The surface covered by this binder was a mostly helical face of the ribonuclease VapC from a Solirubrobacterales bacterium, where a patch of aromatic and aliphatic side chains lay among acidic and other polar residues.

Here is the target: MIVVDSSVWIDFLRQAGTPQESELVELAGSDHDVALTGSILTEVLRGCDSDSEAEQIGQHLLNFTVLEPESELEYLRAAQVFREARSRGVTVHGLGDLLVASACLSKDAWLLHNDRDFDNLAAVSDLKIWKPTA

And here is the starting design, a 70-residue minibinder: QKITKEELEEIIKEFKQYIKDVREELKEELEEKENVTEEDIEKADRLIRILTKFENLFIRKVVRKYKKQQ

Co-folded model of the target and the binder:
Amino acid sequence: MIVVDSSVWIDFLRQAGTPQESELVELAGSDHDVALTGSILTEVLRGCDSDSEAEQIGQHLLNFTVLEPESELEYLRAAQVFREARSRGVTVHGLGDLLVASACLSKDAWLLHNDRDFDNLAAVSDLKIWKPTA
Amino acid sequence: QKITKEELEEIIKEFKQYIKDVREELKEELEEKENVTEEDIEKADRLIRILTKFENLFIRKVVRKYKKQQ
């Protein structure tokens, strides 16, 4: 399972031409399980210019696996991930990033991202980063 | 579950019809506006490009699945 962060979905929507965007296209055409979280979905759709755009983009995103929290323990893990990272000199600035990281750890999933905060977090945690092949 | 050639062709046809329907809907919305700007047209075109990108992803996945079954 590969969770694709909002930073990569936004690159895809903007046609930014990043390696992460190209990797998303490769993974979506493959047998890999491409997933996102509810917080990723919210973050992508809050950037839409209209309710109509959000509905149509949302319907397409909902064709991928959408991870729901297994229980309230996933939120407790997100808070613990923040404290453990901070104790090792890494401060994660976004609540959304903590929720994405907690979801990945809960599912033992890989994360495809274009946000340095996840690289910093992975250096001090068990978070697995999916690297573009090219 | 196995996908027949006829089912594959129907799926592709439905995706193409969806884009055509969205394009028509956006055109009607612009025609109802009193003052259509270049920004309004650019936003409509951008949405169509985005939706086309998503459909191409799903078409590619369905075609690959069909070819694997052959």

The binder laid its second helix across that patch, with its first helix alongside. Each mutant was built on the current lead, the best design up to that point, and compared with it. Every structure and every effect on binding came from a computer's prediction, and none from measurement.

## Mutant 1: position 51

We begin with valine in place of Leu51, which was predicted to leave binding about the same. Both side chains rested against the target's Gln56, and the binder's Leu47 now reached that glutamine too. A smaller hydrophobic residue apparently sufficed here, but the starting design remained the current lead.

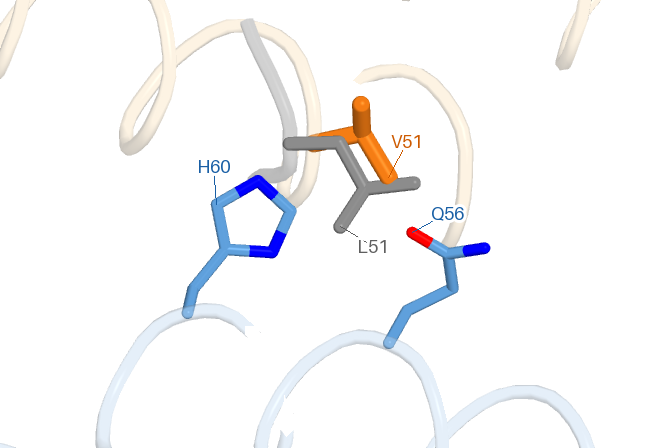
Valine in place of Leu51 beside the target's Gln56 and His60, with the old side chain gray, the new one orange and target residues blue. Each close-up shows one of several predicted models, with close polar atoms joined by dashes; the text goes by what most predictions agree on, which may be fewer bonds.

## Mutant 2: positions 46 and 53

Lysine in place of Arg46, with phenylalanine in place of Lys53, underperformed in silico and was dropped. Arg46 had formed a salt bridge with the target's Glu53. Lys53 had formed another with the target's Glu21, and hydrogen-bonded to the backbone of its Phe12. A phenyl ring can do neither, a plausible cost, but the mutant had no reliable pose and the mutations were not separated.

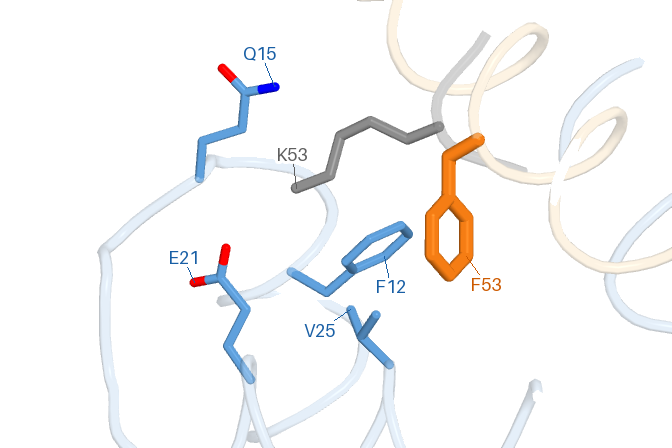
Phenylalanine in place of Lys53, with the target's Phe12, Gln15, Glu21 and Val25.

## Mutant 3: positions 15, 53 and 60

Next came alanine in place of Phe15, arginine in place of Lys53 and methionine in place of Arg60. Together they were predicted to strengthen binding greatly, and this became the current lead.

Yet the contacts hardly changed. Position 15 stayed off the interface, Arg53 kept the lysine's partners, and Met60 lay against the target's Val25 as the arginine had. Methionine may suit that hydrophobic neighbor better, but no single mutation could be credited.

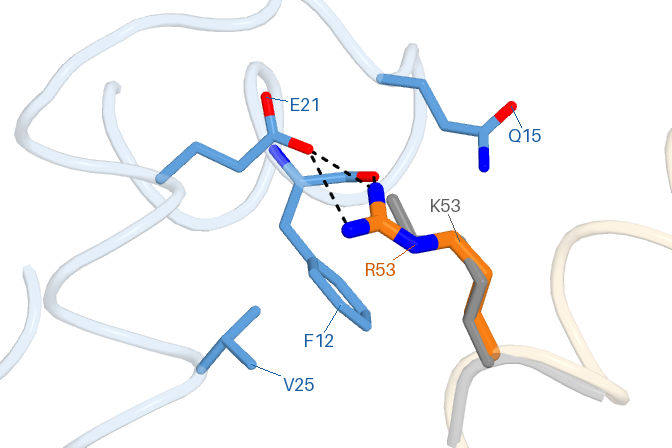
Arginine in place of Lys53, with the target's Phe12, Gln15, Glu21 and Val25.

## Mutant 4: positions 46, 54 and 57

With asparagine in place of both Arg46 and Phe54, and tyrosine in place of Leu57, the design ranked far worse and was discarded. Arg46 had paired with the target's Asp49 and Glu53. Phe54 had sat among its Phe12, Leu13, His60 and Leu61, and Leu57 against its Phe12, Val25 and Ala28. No dependable pose emerged, perhaps because a charge was lost just as the hydrophobic center became more polar.

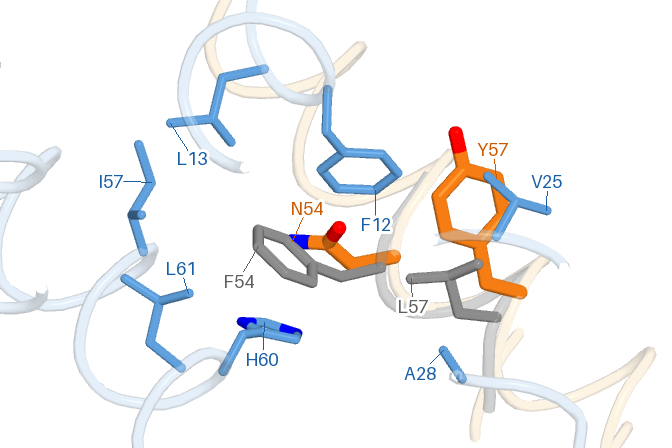
Tyrosine in place of Leu57 and asparagine in place of Phe54, laid onto the earlier pose near the target's Phe12, Leu13, Val25 and His60.

## Mutant 5: positions 47 and 57

Glutamate in place of Leu47, plus tryptophan in place of Leu57, was predicted to weaken binding, so neither was kept. Leu47 had leaned on the target's Glu53, whereas the glutamate only grazed its Ser52 and Gln56, possibly repelled by the nearby acid. Trp57 gave up the target's Val25 but reached its Val34, Phe64 and the backbone of Leu24. Notice that wider reach did not rescue the pair.

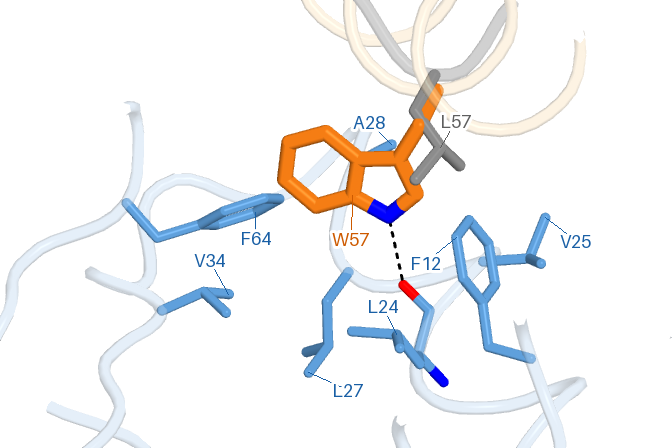
Tryptophan in place of Leu57, among the target's Phe12, Leu24, Val25, Ala28, Val34 and Phe64.

## Mutant 6: positions 11 and 34

Valine in place of Ile11 and glycine in place of Glu34 outperformed the current lead in silico and replaced it. Neither position, one in the first helix and the other in a loop, touched the target steadily before or after. Any benefit may have come through the binder's own fold, since the contacts offered no explanation.

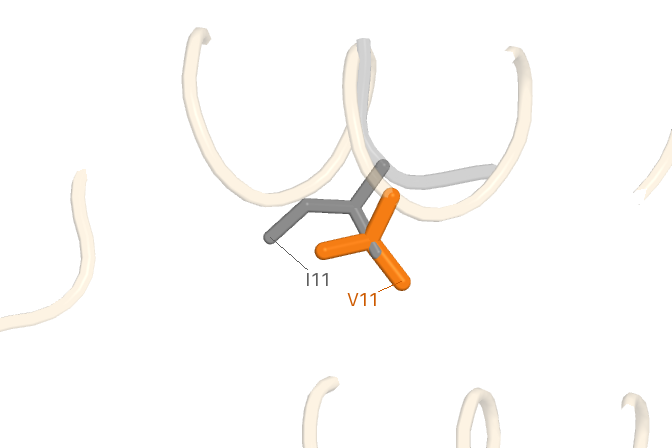
Valine in place of Ile11, with no target residue close enough to draw.

## Mutant 7: positions 50 and 51

Now take valine in place of Ile50 and phenylalanine in place of Leu51. Predicted binding weakened sharply, and both were rejected. Ile50 had nestled against the target's Leu13 and Ile57, and Leu51 against its Gln56. Shortening one side chain while enlarging its neighbor may have spoiled the fit, though there was no trustworthy pose to inspect.

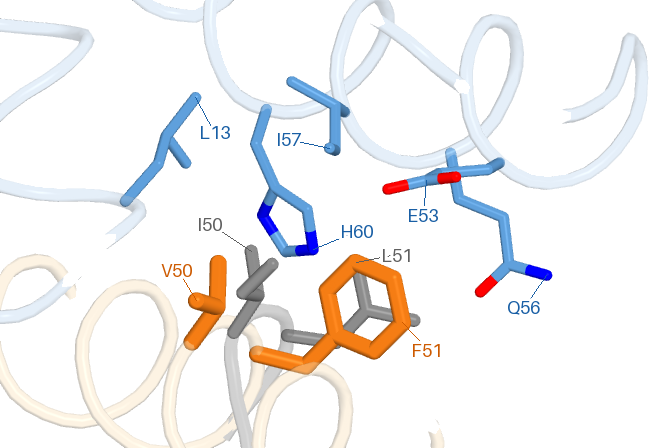
Phenylalanine in place of Leu51 and valine in place of Ile50, near the target's Leu13, Gln56 and Ile57.

## Mutant 8: position 57

Isoleucine in place of Leu57 ranked better and became the current lead. It met the same target residues, Phe12, Val25 and Ala28, while the binder's Arg64 stopped packing against the target's Gly29. These side chains are isomers, so the gain presumably reflected shape, with isoleucine's branch nearer the backbone fitting this hydrophobic spot more closely.

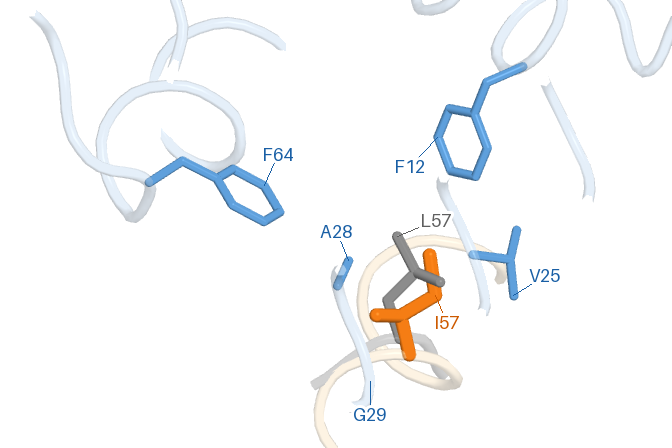
Isoleucine in place of Leu57, with the target's Phe12, Val25, Ala28, Gly29 and Phe64.

## Mutant 9: position 28

Arginine in place of Glu28 made no appreciable difference in silico and was not retained. Neither residue made lasting contact with the target from this spot on the first helix, which probably explained why reversing the charge mattered so little.

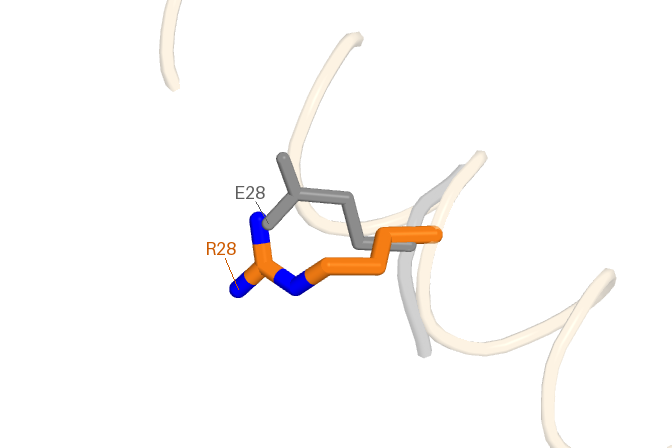
Arginine in place of Glu28, with no target residue near enough to show.

## Mutant 10: position 58

Putting lysine in place of Phe58 left the ranking essentially level. The phenylalanine had no steady partner, and the lysine merely brushed the target's His60 and Asn63. The binder's Met60 also reached the target's Gly29. Position 58 seemed peripheral, and the current lead stood.

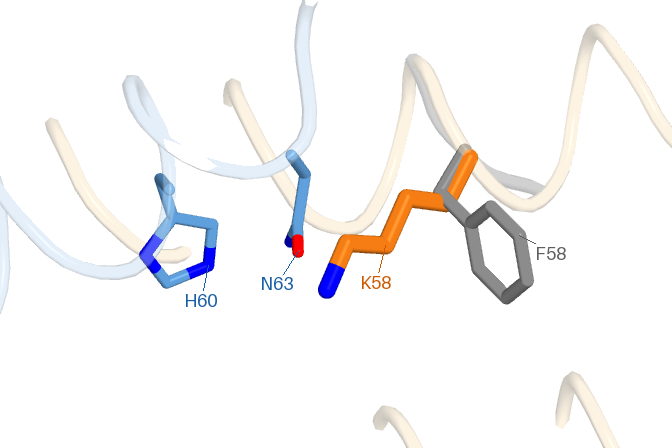
Lysine in place of Phe58, beside the target's His60 and Asn63.

## Mutant 11: position 25

Methionine in place of Glu25, on the first helix, was predicted to strengthen binding and was carried forward. The glutamate had skimmed the target's Gln56, and the methionine lightly touched both that residue and Ser52. Meanwhile the binder's Glu29 gained a hydrogen bond to Ser52, although its Arg53 and Phe54 lost touch with the target's Gln15 and Leu61, respectively. The benefit may have been indirect, with an uncharged residue letting the first helix settle against this edge.

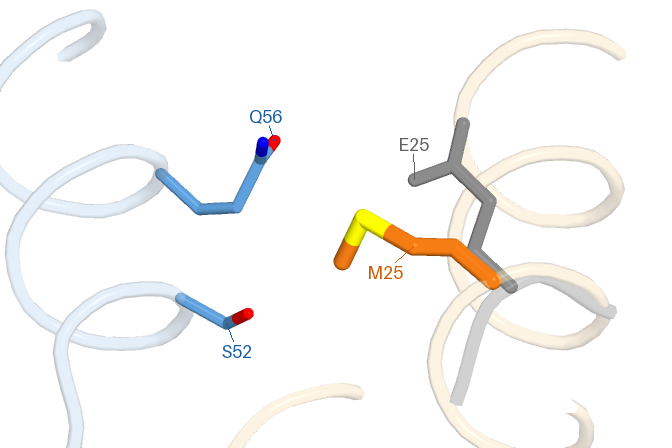
Methionine in place of Glu25, near the target's Ser52 and Gln56.

## Mutant 12: positions 18, 50 and 65

Histidine in place of Tyr18, methionine in place of Ile50 and arginine in place of Lys65 together ranked worse, and none was kept. Tyr18 had hydrogen-bonded to the target's Gln56 and His60, which the shorter histidine scarcely reached. Met50 kept the isoleucine's partners. Arg65, unlike the lysine, formed a salt bridge with the target's Asp31, and the binder's Arg46 gained one with Asp49. Losing the tyrosine's bonds may have outweighed those gains, though that mutation was never tested alone.

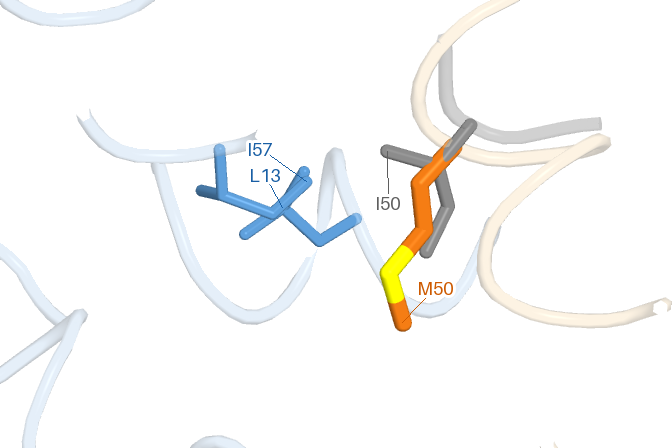
Methionine in place of Ile50, against the target's Leu13 and Ile57.

## Mutant 13: positions 43 and 49

Serine in place of Lys43, with glutamate in place of Arg49, performed on a par with the current lead in silico, and the lead stayed. The serine lost the lysine's faint contact with the target's Asp49. The glutamate hydrogen-bonded to the target's Gln15, where the arginine had no steady partner. Such polar contacts at the rim may be worth little when water can substitute for them.

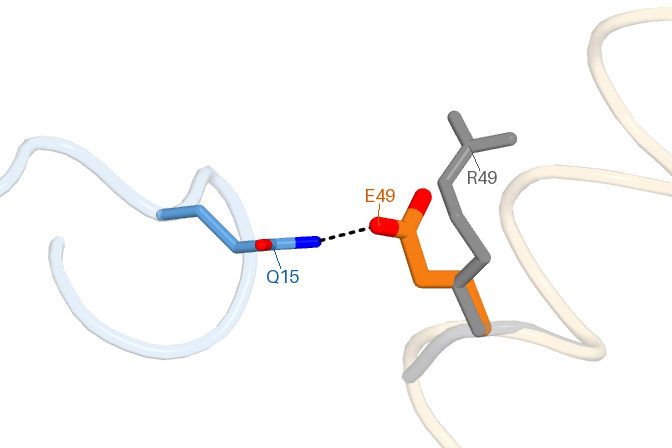
Glutamate in place of Arg49, beside the target's Gln15.

## Mutant 14: positions 29, 51 and 54

Lysine in place of Glu29, glycine in place of Leu51 and leucine in place of Phe54 underperformed badly in silico and were set aside. The original residues had supplied, in turn, the hydrogen bond to the target's Ser52, packing against its Gln56, and a ring against its Phe12, Leu13 and His60. Glycine also tends to destabilize helices. With no convincing pose, any of these losses could have been responsible.

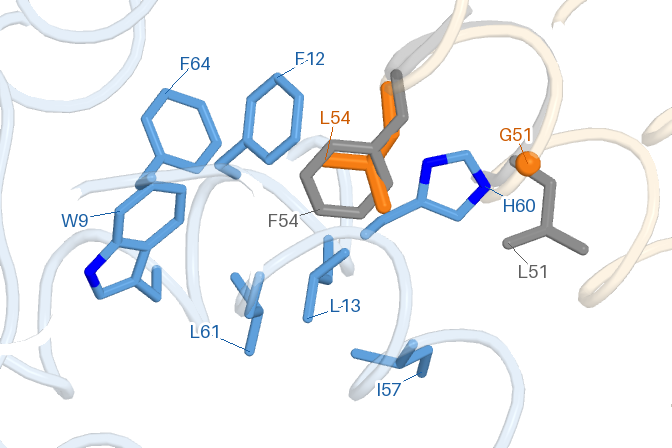
Leucine in place of Phe54 and glycine in place of Leu51, near the target's Phe12, Leu13, Ile57 and His60.

## Mutant 15: position 57

Leucine in place of the binder's Ile57 reversed an earlier mutation and was predicted to weaken binding. The target partners were again Phe12, Val25 and Ala28, and neighboring binder residues even gained contacts. Isoleucine had now ranked ahead in both directions, supporting the inference about shape, and it stayed.

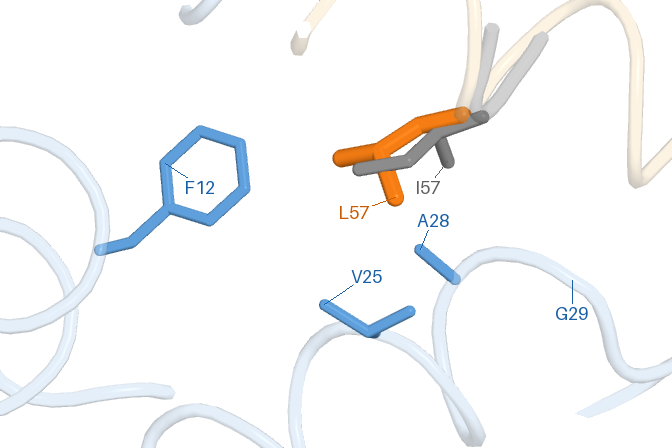
Leucine in place of Ile57, with the target's Phe12, Val25, Ala28 and Gly29.

## Mutant 16: position 61

With glutamine in place of Lys61, the design ranked worse, so lysine remained. Both lay against the target's Gly29, and the glutamine added a hydrogen bond to the backbone of its Ala28. The contacts did not clearly explain the decline, though a positive charge may have been useful near the target's acidic Glu26 and Asp31.

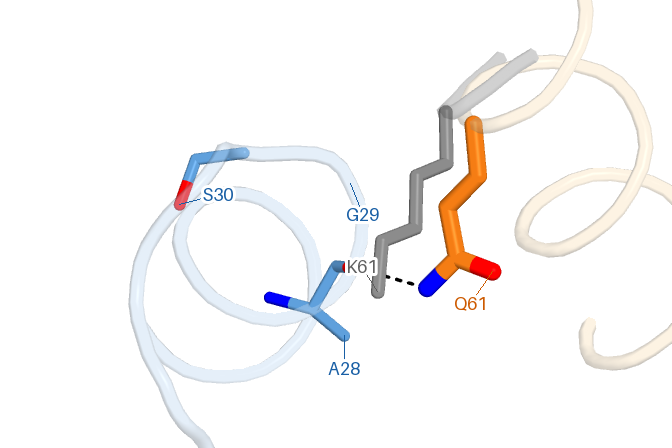
Glutamine in place of Lys61, near the target's Ala28, Gly29 and Ser30.

## Mutant 17: position 64

Isoleucine in place of Arg64 was predicted to weaken binding severely and was rejected. The arginine had formed a salt bridge with the target's Glu26 and a hydrogen bond to the backbone of its Gly29. Isoleucine could offer neither, and the binder shifted, bringing Ile64 against the target's Leu13. That suggested the arginine had helped hold the helix in position.

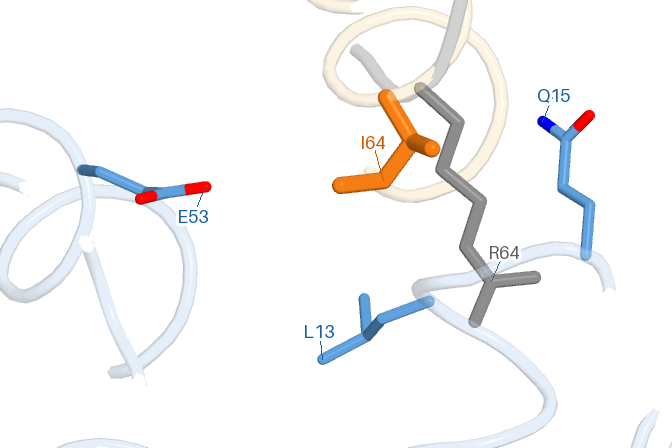
Isoleucine in place of Arg64, with the old binder laid onto the new pose near the target's Leu13, Gln15 and Glu53.

## What this target wanted

The best design overall was mutant 11, which ranked far better than the start and had a confidently predicted interface. It carried Val11, Ala15, Met25, Gly34, Arg53, Ile57 and Met60.

Here is its sequence: QKITKEELEEVIKEAKQYIKDVREMLKEELEEKGNVTEEDIEKADRLIRILTRFENIFIMKVVRKYKKQQ

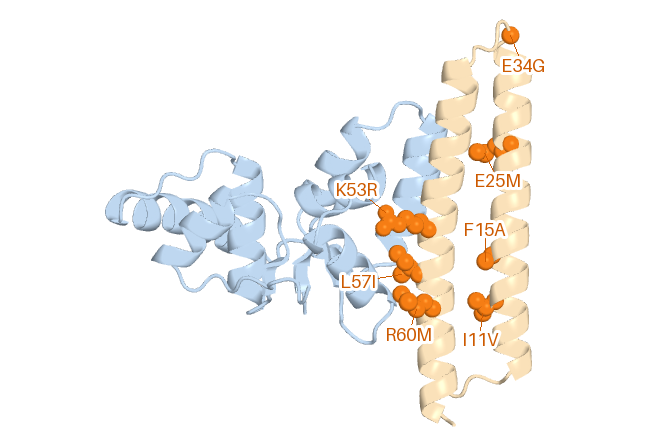
The final complex, with the target pale blue, the binder pale orange and side chains that differ from the start as orange spheres.

So what did the predictions favor? At the center, they favored hydrophobic binder residues: Ile50 and Phe54 over the target's Leu13, Ile57 against its Phe12, Val25 and Ala28, and Met60 beside its Val25. The clearest preference was isoleucine over leucine at 57, while 51 accepted leucine or valine.

Around that center, they favored positive charges, with the binder's Arg46, Arg53, Arg64 and Lys68 facing the target's Glu53, Glu21, Glu26 and Asp31, respectively, and Lys61 nearby. Of these, only positions 61 and 64 were tested alone. On the first helix, the preferred arrangement had methionine at 25, with Tyr18 and Glu29 supplying hydrogen bonds.

The mutations to avoid, by these predictions, were those that removed the charge at 61 or 64 and, on the weaker evidence of combined mutations, those that shrank Phe54, resized Ile50, put an aromatic ring at 53 or 57, or placed an acid at 47. Extra contacts alone were no guarantee of stronger predicted binding.